The target was an OmpR/PhoB-type domain-containing protein from Gammaproteobacteria, possibly a single domain of it: MEFDQKSLVVKRDEQELILSPIGYKLLKILMERSPGVVSRQDVEREIWGDMLPDSDTLRSHMYNLRKVIDKPFDKSYLQTLPGIGYRLCDPDAAH

The starting binder was this nanobody: QVQLVESGGGLVQAGGSLRLSCGASGTSIGNLIMGWYRQASGKQRELVASILTSGTTNYADSVKGRFTISRDNAKNTVYLQMNSLKPEDTAVYYCKADRRYGSISFNYWGQGTQVTVSS

Here is the predicted structure of the unmutated complex.
């Protein structure tokens, strides 16, 4: 999966993916820190600053992001770590 | 925010030399794959040279032996030394930084610098 910051084009398996405005922000945060875990609080602060949304807002945006970037494909890059945060990781990459 | 700024472009006669610089801010280039691409008018952007985090370099066949990519992690800068320049080297030259993990690639581009080689 490739994300070009100049064109904002996201591709996976030669398919161009269209994200929501928040989806692009989420993907940028996760990809810049891949394969590391990003805490829920750090993601929320980076997107919404100190005006944190209700507890379900980030979850809903992550669900929508997964529906576009992972659900149509054979392997999942987006991981939810309950109580910890999120990670974008290629499960087949060497550590 | 991550920014890449190219410099060192200009007008030069065939057989001449130029050194391009790409200064990075907002990130360390030490863990990034760095590269130079070029785009001539009416053509697709093409890879010119790349340097891996390991220091391994790759070059397009058209520039081998004439161009050298190098990095200075302390200055957070990547260079392209261009020798024996030809009119066909005329293009806009772009710096690219690529953070890659497995099949996941996240990249940044500079705005480009014009290189014009006159005969």
């Amino acid at each position: 999966m490739e994300f070009d910051q100049k064109s904002l084009v996201v591709k996976r398996d030669e398919q161009e993916l269209i994200l929501s405005p928040i989806g692009y922000k989420l993907l940028k945060i996760l990809m810049e820190r891949s394969p590391g875990v990003v805490s829920r609080q750090d993601v929320e602060r980076e997107i919404w600053g100190d005006m944190l949304p209700d507890s379900d807002t980030l979850r809903s945006h992550m669900y929508n992001l997964r529906k576009v970037i992972d659900k149509p494909f054979d392997k999942s890059y987006l991981q939810t770590l309950p109580g910890i945060g999120y990670r974008l990781c290629d499960p087949d990459a060497a550590h | 925010q991550v920014q890449l700024v190219e410099s060192g472009g200009g007008l030069v006669q065939a057989g001449g030399s130029l050194r391009l610089s790409c200064g990075a801010s907002g990130t360390s280039i030490g863990n990034l794959i760095m590269g130079w691409y070029r785009q001539a008018s009416g053509k697709q952007r093409e890879l010119v040279a790349s340097i891996l985090t390991s220091g391994t370099t790759n070059y397009a066949d058209s520039v081998k032996g004439r161009f050298t990519i190098s990095r200075d992690n302390a200055k957070n800068t990547v260079y392209l030394q261009m020798n024996s320049l030809k009119p066909e080297d005329t293009a806009v030259y772009y710096c690219k930084a690529d953070r890659r993990y497995g099949s996941i690639s996240f990249n940044y581009w500079g705005q480009g610098t014009q290189v014009t080689v006159s005969s």

The site comprised the target's N-terminal strand and turn (Met1 to Lys6), a helix and loop (Lys28 to Pro35), and a patch around Tyr77, Leu88 and Asp90. The nanobody met it mainly through CDR3. Numbering is sequential along each chain, rather than by an antibody scheme; residues below 99 are the target's unless assigned to the nanobody. All structures and outcomes came from a model's predictions of the interface, and none was measured. Each mutant was built on and compared with the baseline, the best design so far.

The first mutant had aspartate in place of Asn107, which hydrogen-bonded to the target's Glu2, rested against Asp4 and paired its backbone with Phe3 and Gln5. It came out behind in the prediction. The model could not place it reliably, perhaps because the added negative charge was repelled by Glu2 and Asp4.

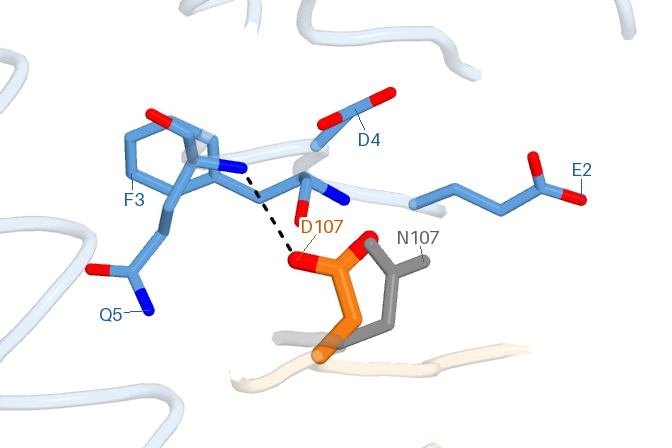
Aspartate (orange) in place of Asn107 (gray), with target residues Glu2 to Gln5 (blue). Throughout, dashed lines are the polar contacts of just the one model drawn; the discussion ignores those that don't recur across predictions.

Glutamine in place of Asn107, beside the same acidic pair, scored above the baseline and replaced it. The backbone bonds survived, while the Glu2 and Asp4 contacts disappeared. The side chain stayed neutral, but the contacts did not explain the gain.

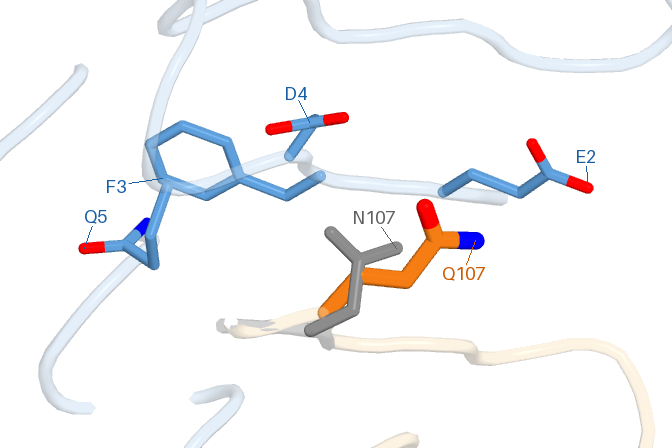
Glutamine in place of Asn107, with the target's Glu2 to Gln5.

Next came valine in place of Ile104, which nestled among the target's Met31, Tyr77, Leu88, Cys89 and Asp90. The change was predicted to be deleterious. Valine no longer reached Cys89 or Asp90, and probably underfilled this largely hydrophobic pocket.

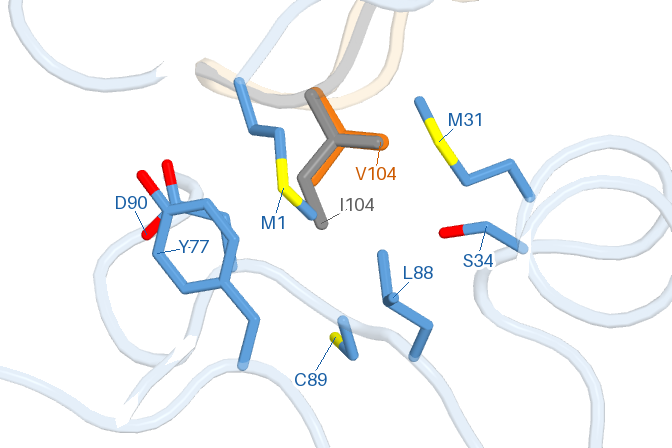
Valine in place of Ile104, with the target's Met31, Tyr77 and Leu88 to Asp90.

One mutant combined leucine in place of Ile104, in that pocket, with lysine in place of the nanobody's Leu32, a CDR1 residue without lasting target contact. It ranked better and became the baseline. Leucine traded Met31 for Met1 and kept the other pocket contacts, while lysine found no stable partner. Pocket fit may have improved, though neither change was tested alone.

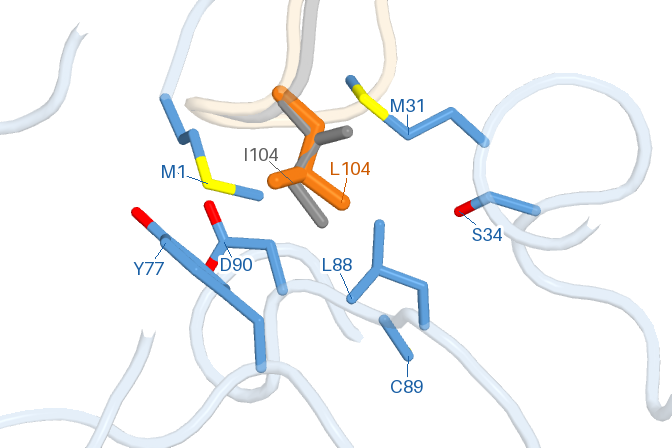
Leucine in place of Ile104, with the target's Met1, Met31, Tyr77 and Leu88 to Asp90.

Isoleucine in place of Phe106 altered a residue lying against the target's Phe3, Gln5, Lys28, Met31 and Glu32. This was expected to enhance affinity greatly, and was carried forward. Isoleucine kept all those neighbors except Glu32, which now formed a salt bridge with the nanobody's Lys32. The smaller side chain probably fitted better between strand and helix.

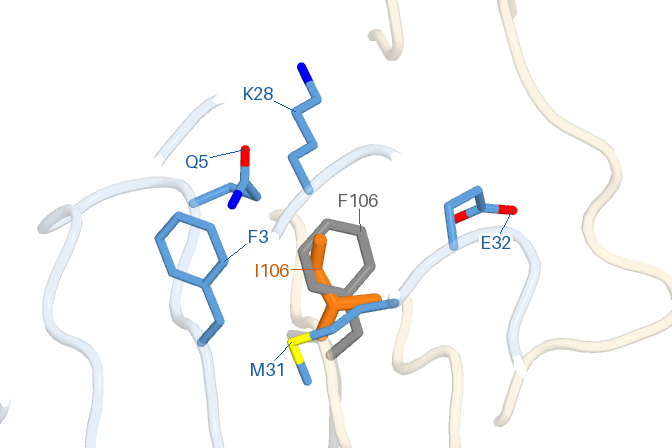
Isoleucine in place of Phe106, with the target's Phe3, Gln5, Lys28, Met31 and Glu32.

Isoleucine in place of Tyr101 removed a ring that lay on the target's Ser34, Pro35, Asp90 and Ala93. The change was predicted to be neutral, so the baseline stood. Isoleucine only grazed that surface and the salt bridge to Glu32 vanished, suggesting that neither ring nor bridge was essential.

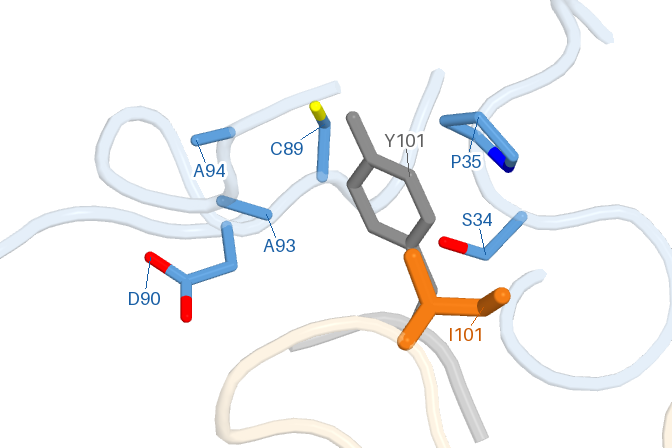
Isoleucine in place of Tyr101, with the target's Ser34, Pro35, Asp90 and Ala93.

Glycine in place of Tyr101, on that surface, was paired with isoleucine in place of Leu104, in the pocket. The pair scored below the baseline. Glycine made little contact, and isoleucine touched Met31 instead of Met1. A looser loop or a poorer pocket fit could have been responsible.

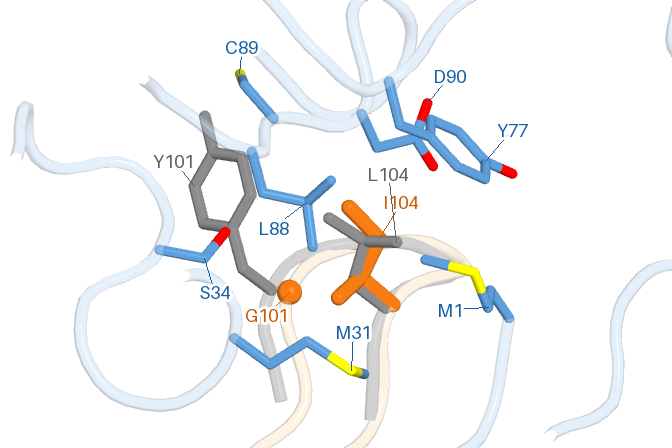
Glycine in place of Tyr101 and isoleucine in place of Leu104, with the target's Met1, Met31, Tyr77 and Asp90.

Isoleucine in place of Tyr101 returned alongside arginine in place of Ser105, whose backbone paired with the target's Met1 and Phe3. This mutant ranked far worse, although arginine kept the pairing and formed a salt bridge with Glu2. Since the isoleucine alone had been neutral, arginine was the likely cause, perhaps through its bulk.

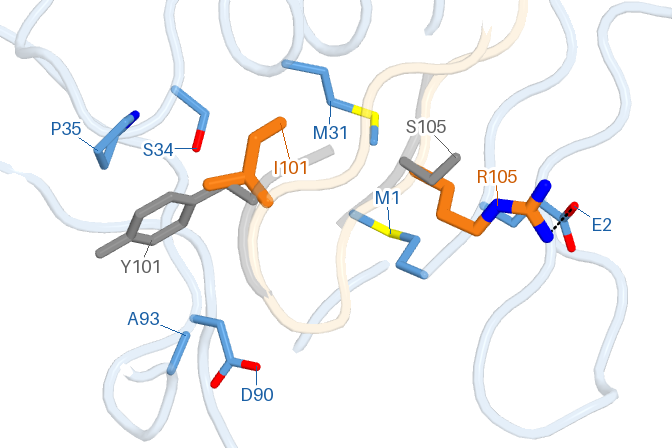
Isoleucine in place of Tyr101 and arginine in place of Ser105, with the target's Met1, Glu2, Ser34 and Pro35.

Proline in place of Arg99 took away a side chain that leaned on the target's Glu32 and hydrogen-bonded to the backbone of Glu32 and Ser34. It came out far behind in the prediction. Proline had no lasting target contact, and its rigid ring may have distorted the base of CDR3.

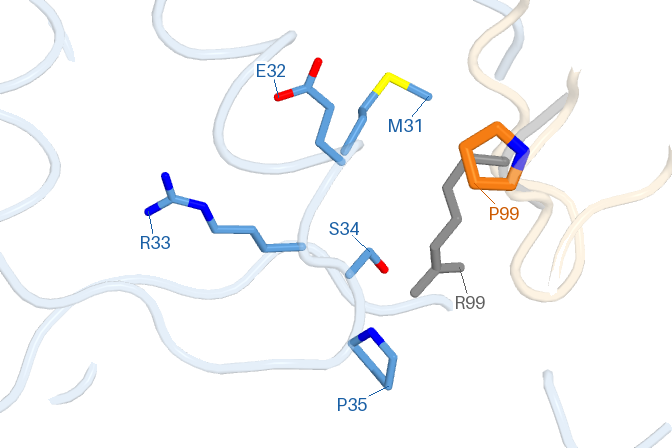
Proline in place of Arg99, with the target's Met31 to Pro35.

The next change was lysine in place of Tyr108, which covered the target's Gln5 and hydrogen-bonded to Glu32. It was expected to reduce affinity sharply. Lysine merely brushed Gln5, and Glu32 lost both that hydrogen bond and its salt bridge. A flexible, charged chain was probably a poor substitute for the flat ring.

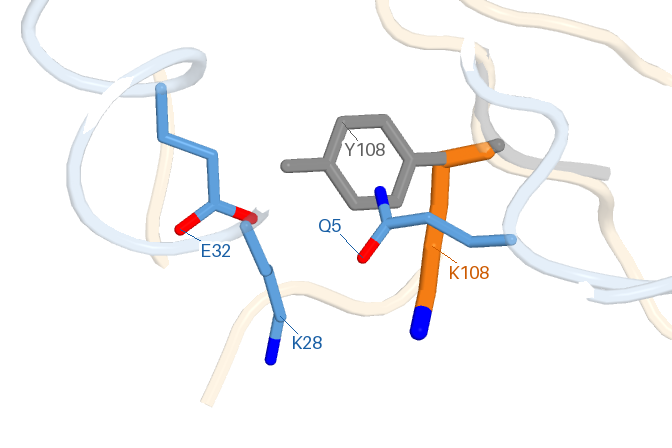
Lysine in place of Tyr108, with the target's Gln5, Lys28 and Glu32.

Phenylalanine in place of Arg99, again at the Glu32 and Ser34 contact, scored level with the baseline and was not kept. It lay against Glu32 without the hydrogen bonds. Those bonds therefore seemed dispensable, and proline's penalty more likely reflected loop shape or lost packing.

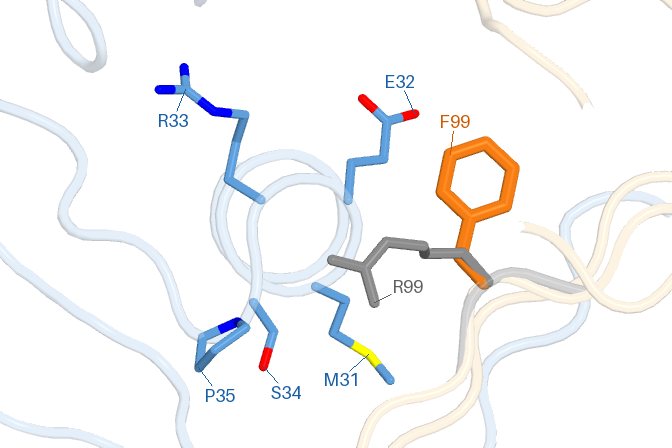
Phenylalanine in place of Arg99, with the target's Met31 to Pro35.

Another mutant put isoleucine in place of the nanobody's Thr27, by then hydrogen-bonded to Glu32, and phenylalanine in place of Tyr101, over Pro35 and its neighbors. Its rank was essentially unchanged, and it was set aside. Isoleucine scarcely reached Glu32, while phenylalanine kept Pro35, Asp90 and Ala93. Neither hydroxyl appeared critical.

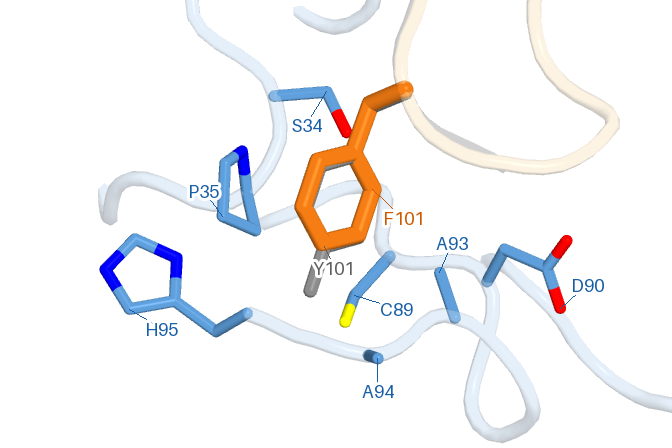
Phenylalanine in place of Tyr101, with the target's Ser34, Pro35, Asp90 and Ala93.

Glycine in place of Ser103 stripped a residue that bonded to the target's Met1 through its backbone and to Asp90 through both backbone and side chain. The predicted effect was neutral, leaving the baseline in place. Glycine retained the backbone bonds, which apparently mattered more than the hydroxyl.

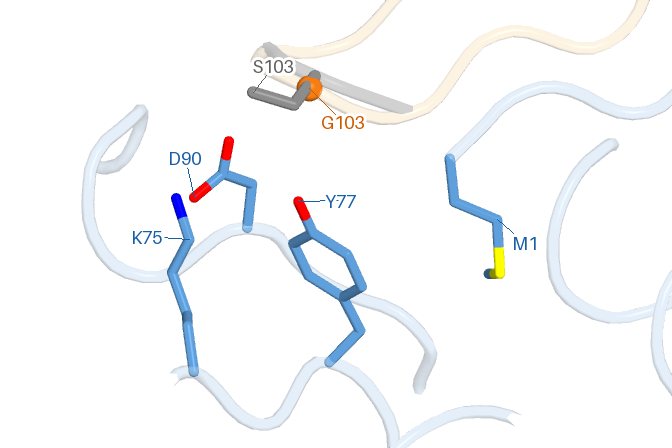
Glycine in place of Ser103, with the target's Met1, Tyr77 and Asp90.

Tryptophan in place of Tyr101 enlarged the ring over Ser34, Pro35, Asp90 and Ala93. It tied with the baseline in the prediction and was not adopted. The new ring touched Met31 and hydrogen-bonded to Ser34 but left the other three, suggesting room for different arrangements here.

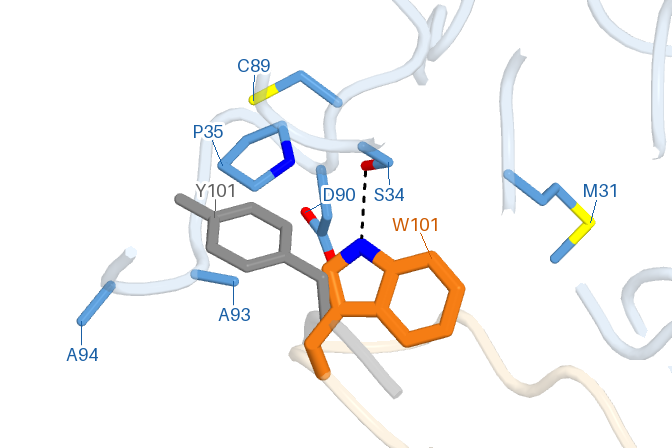
Tryptophan in place of Tyr101, with the target's Met31, Ser34, Pro35 and Asp90.

Tryptophan in place of Ser103, the partner of Met1 and Asp90, scored far below the baseline. It pressed against Met1, Tyr77, Leu88 and Cys89, but the bonds to Asp90 were gone and Leu104 lost Met1. The large ring probably intruded on leucine's pocket.

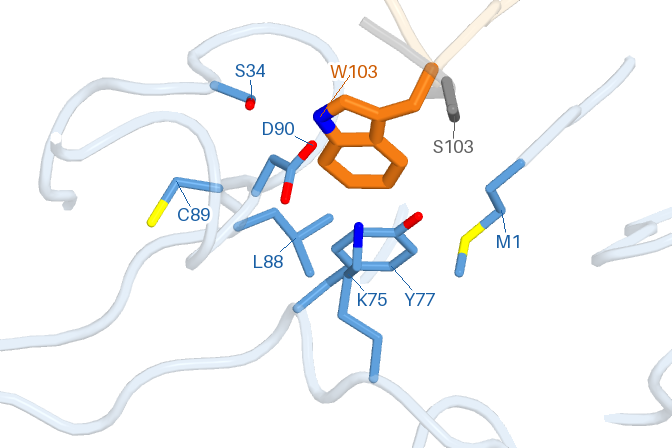
Tryptophan in place of Ser103, with the target's Met1, Tyr77 and Leu88 to Asp90.

Tyrosine in place of Ser105, within the backbone pairing to Met1 and Phe3, was predicted to be strongly deleterious. The pairing persisted and the ring added contact with Glu2. The contacts offered no clear cause, though bulk was again a suspect.

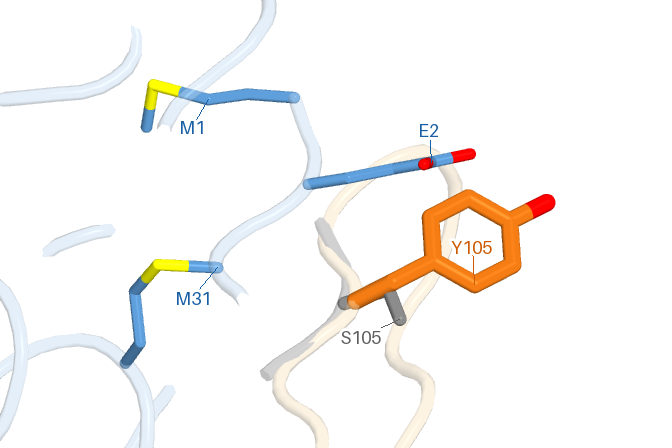
Tyrosine in place of Ser105, with the target's Met1, Glu2 and Met31.

Aspartate in place of Gly102 added a side chain where the loop had only skimmed the target's Asp90 and Ala93. The mutant ranked worse. Aspartate settled against Ala93, while Tyr101 lost both Asp90 and Ala93. Charge repulsion from Asp90, or the loss of glycine's flexibility, may have shifted the turn.

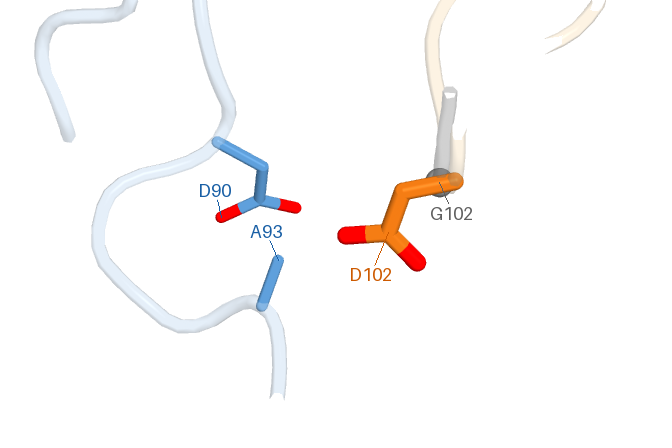
Aspartate in place of Gly102, with the target's Asp90 and Ala93.

With leucine in place of Tyr101, over the Ser34 and Pro35 surface, the prediction came out about even and the baseline stayed. Leucine touched only Ser34, further evidence that packing here contributed little.

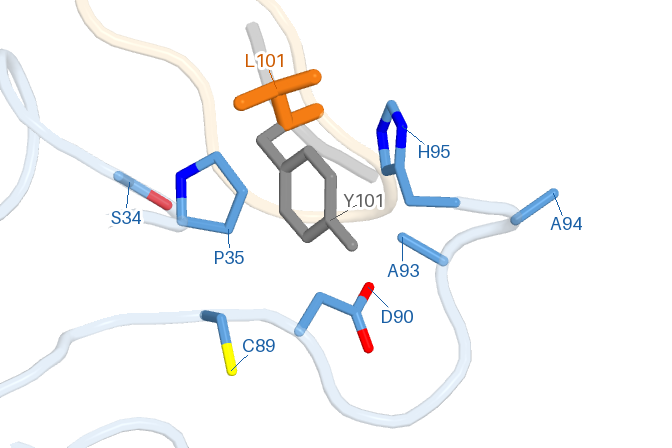
Leucine in place of Tyr101, with the target's Ser34, Pro35, Asp90 and Ala93.

Glutamate in place of Ser105, on the backbone paired with Met1 and Phe3, was expected to reduce affinity. It kept the pairing but set its negative charge against Glu2. Repulsion may have contributed, yet positive and aromatic replacements had fared worse still, so size was the likelier common problem.

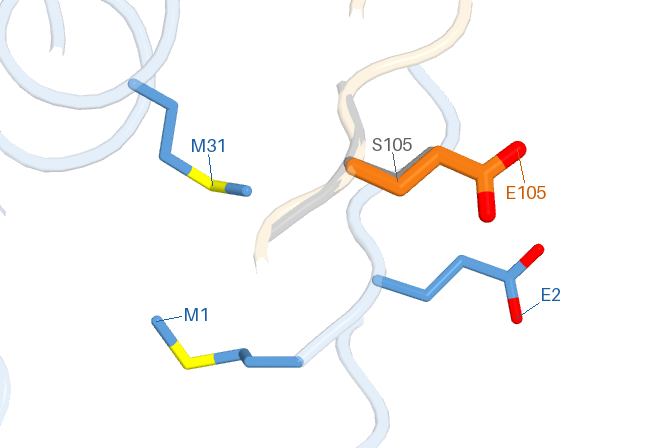
Glutamate in place of Ser105, with the target's Met1, Glu2 and Met31.

The best design carried lysine in place of the nanobody's Leu32, leucine in place of Ile104, isoleucine in place of Phe106 and glutamine in place of Asn107. It ranked far better than the start, with a confidently predicted interface.

Its sequence was: QVQLVESGGGLVQAGGSLRLSCGASGTSIGNKIMGWYRQASGKQRELVASILTSGTTNYADSVKGRFTISRDNAKNTVYLQMNSLKPEDTAVYYCKADRRYGSLSIQYWGQGTQVTVSS

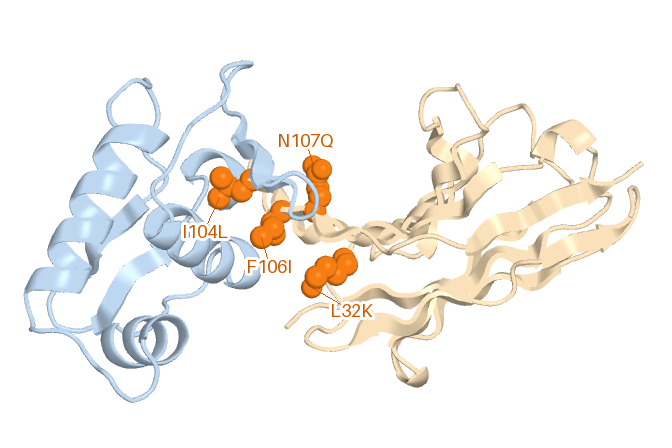
The final complex, with the target pale blue, the nanobody pale orange and the changed side chains as orange spheres.

For this target, the predictions favored a CDR3 that paired its backbone at 103, 105 and 107 with the target's Met1, Phe3 and Gln5, with aliphatic anchors in between. Position 104 suited leucine or isoleucine over the shorter valine, and 106 strongly preferred isoleucine to phenylalanine. Small residues worked best at 103 and 105, glycine at 102, neutral glutamine at 107, and tyrosine at 108. Position 101 accepted varied hydrophobic side chains, and 99 took arginine or phenylalanine.

The predictions disfavored bulk at 103 or 105, proline at 99, lysine at 108, and acidic residues near the target's Glu2, Asp4 and Asp90. Extra contacts, even a salt bridge, did not ensure a better predicted affinity.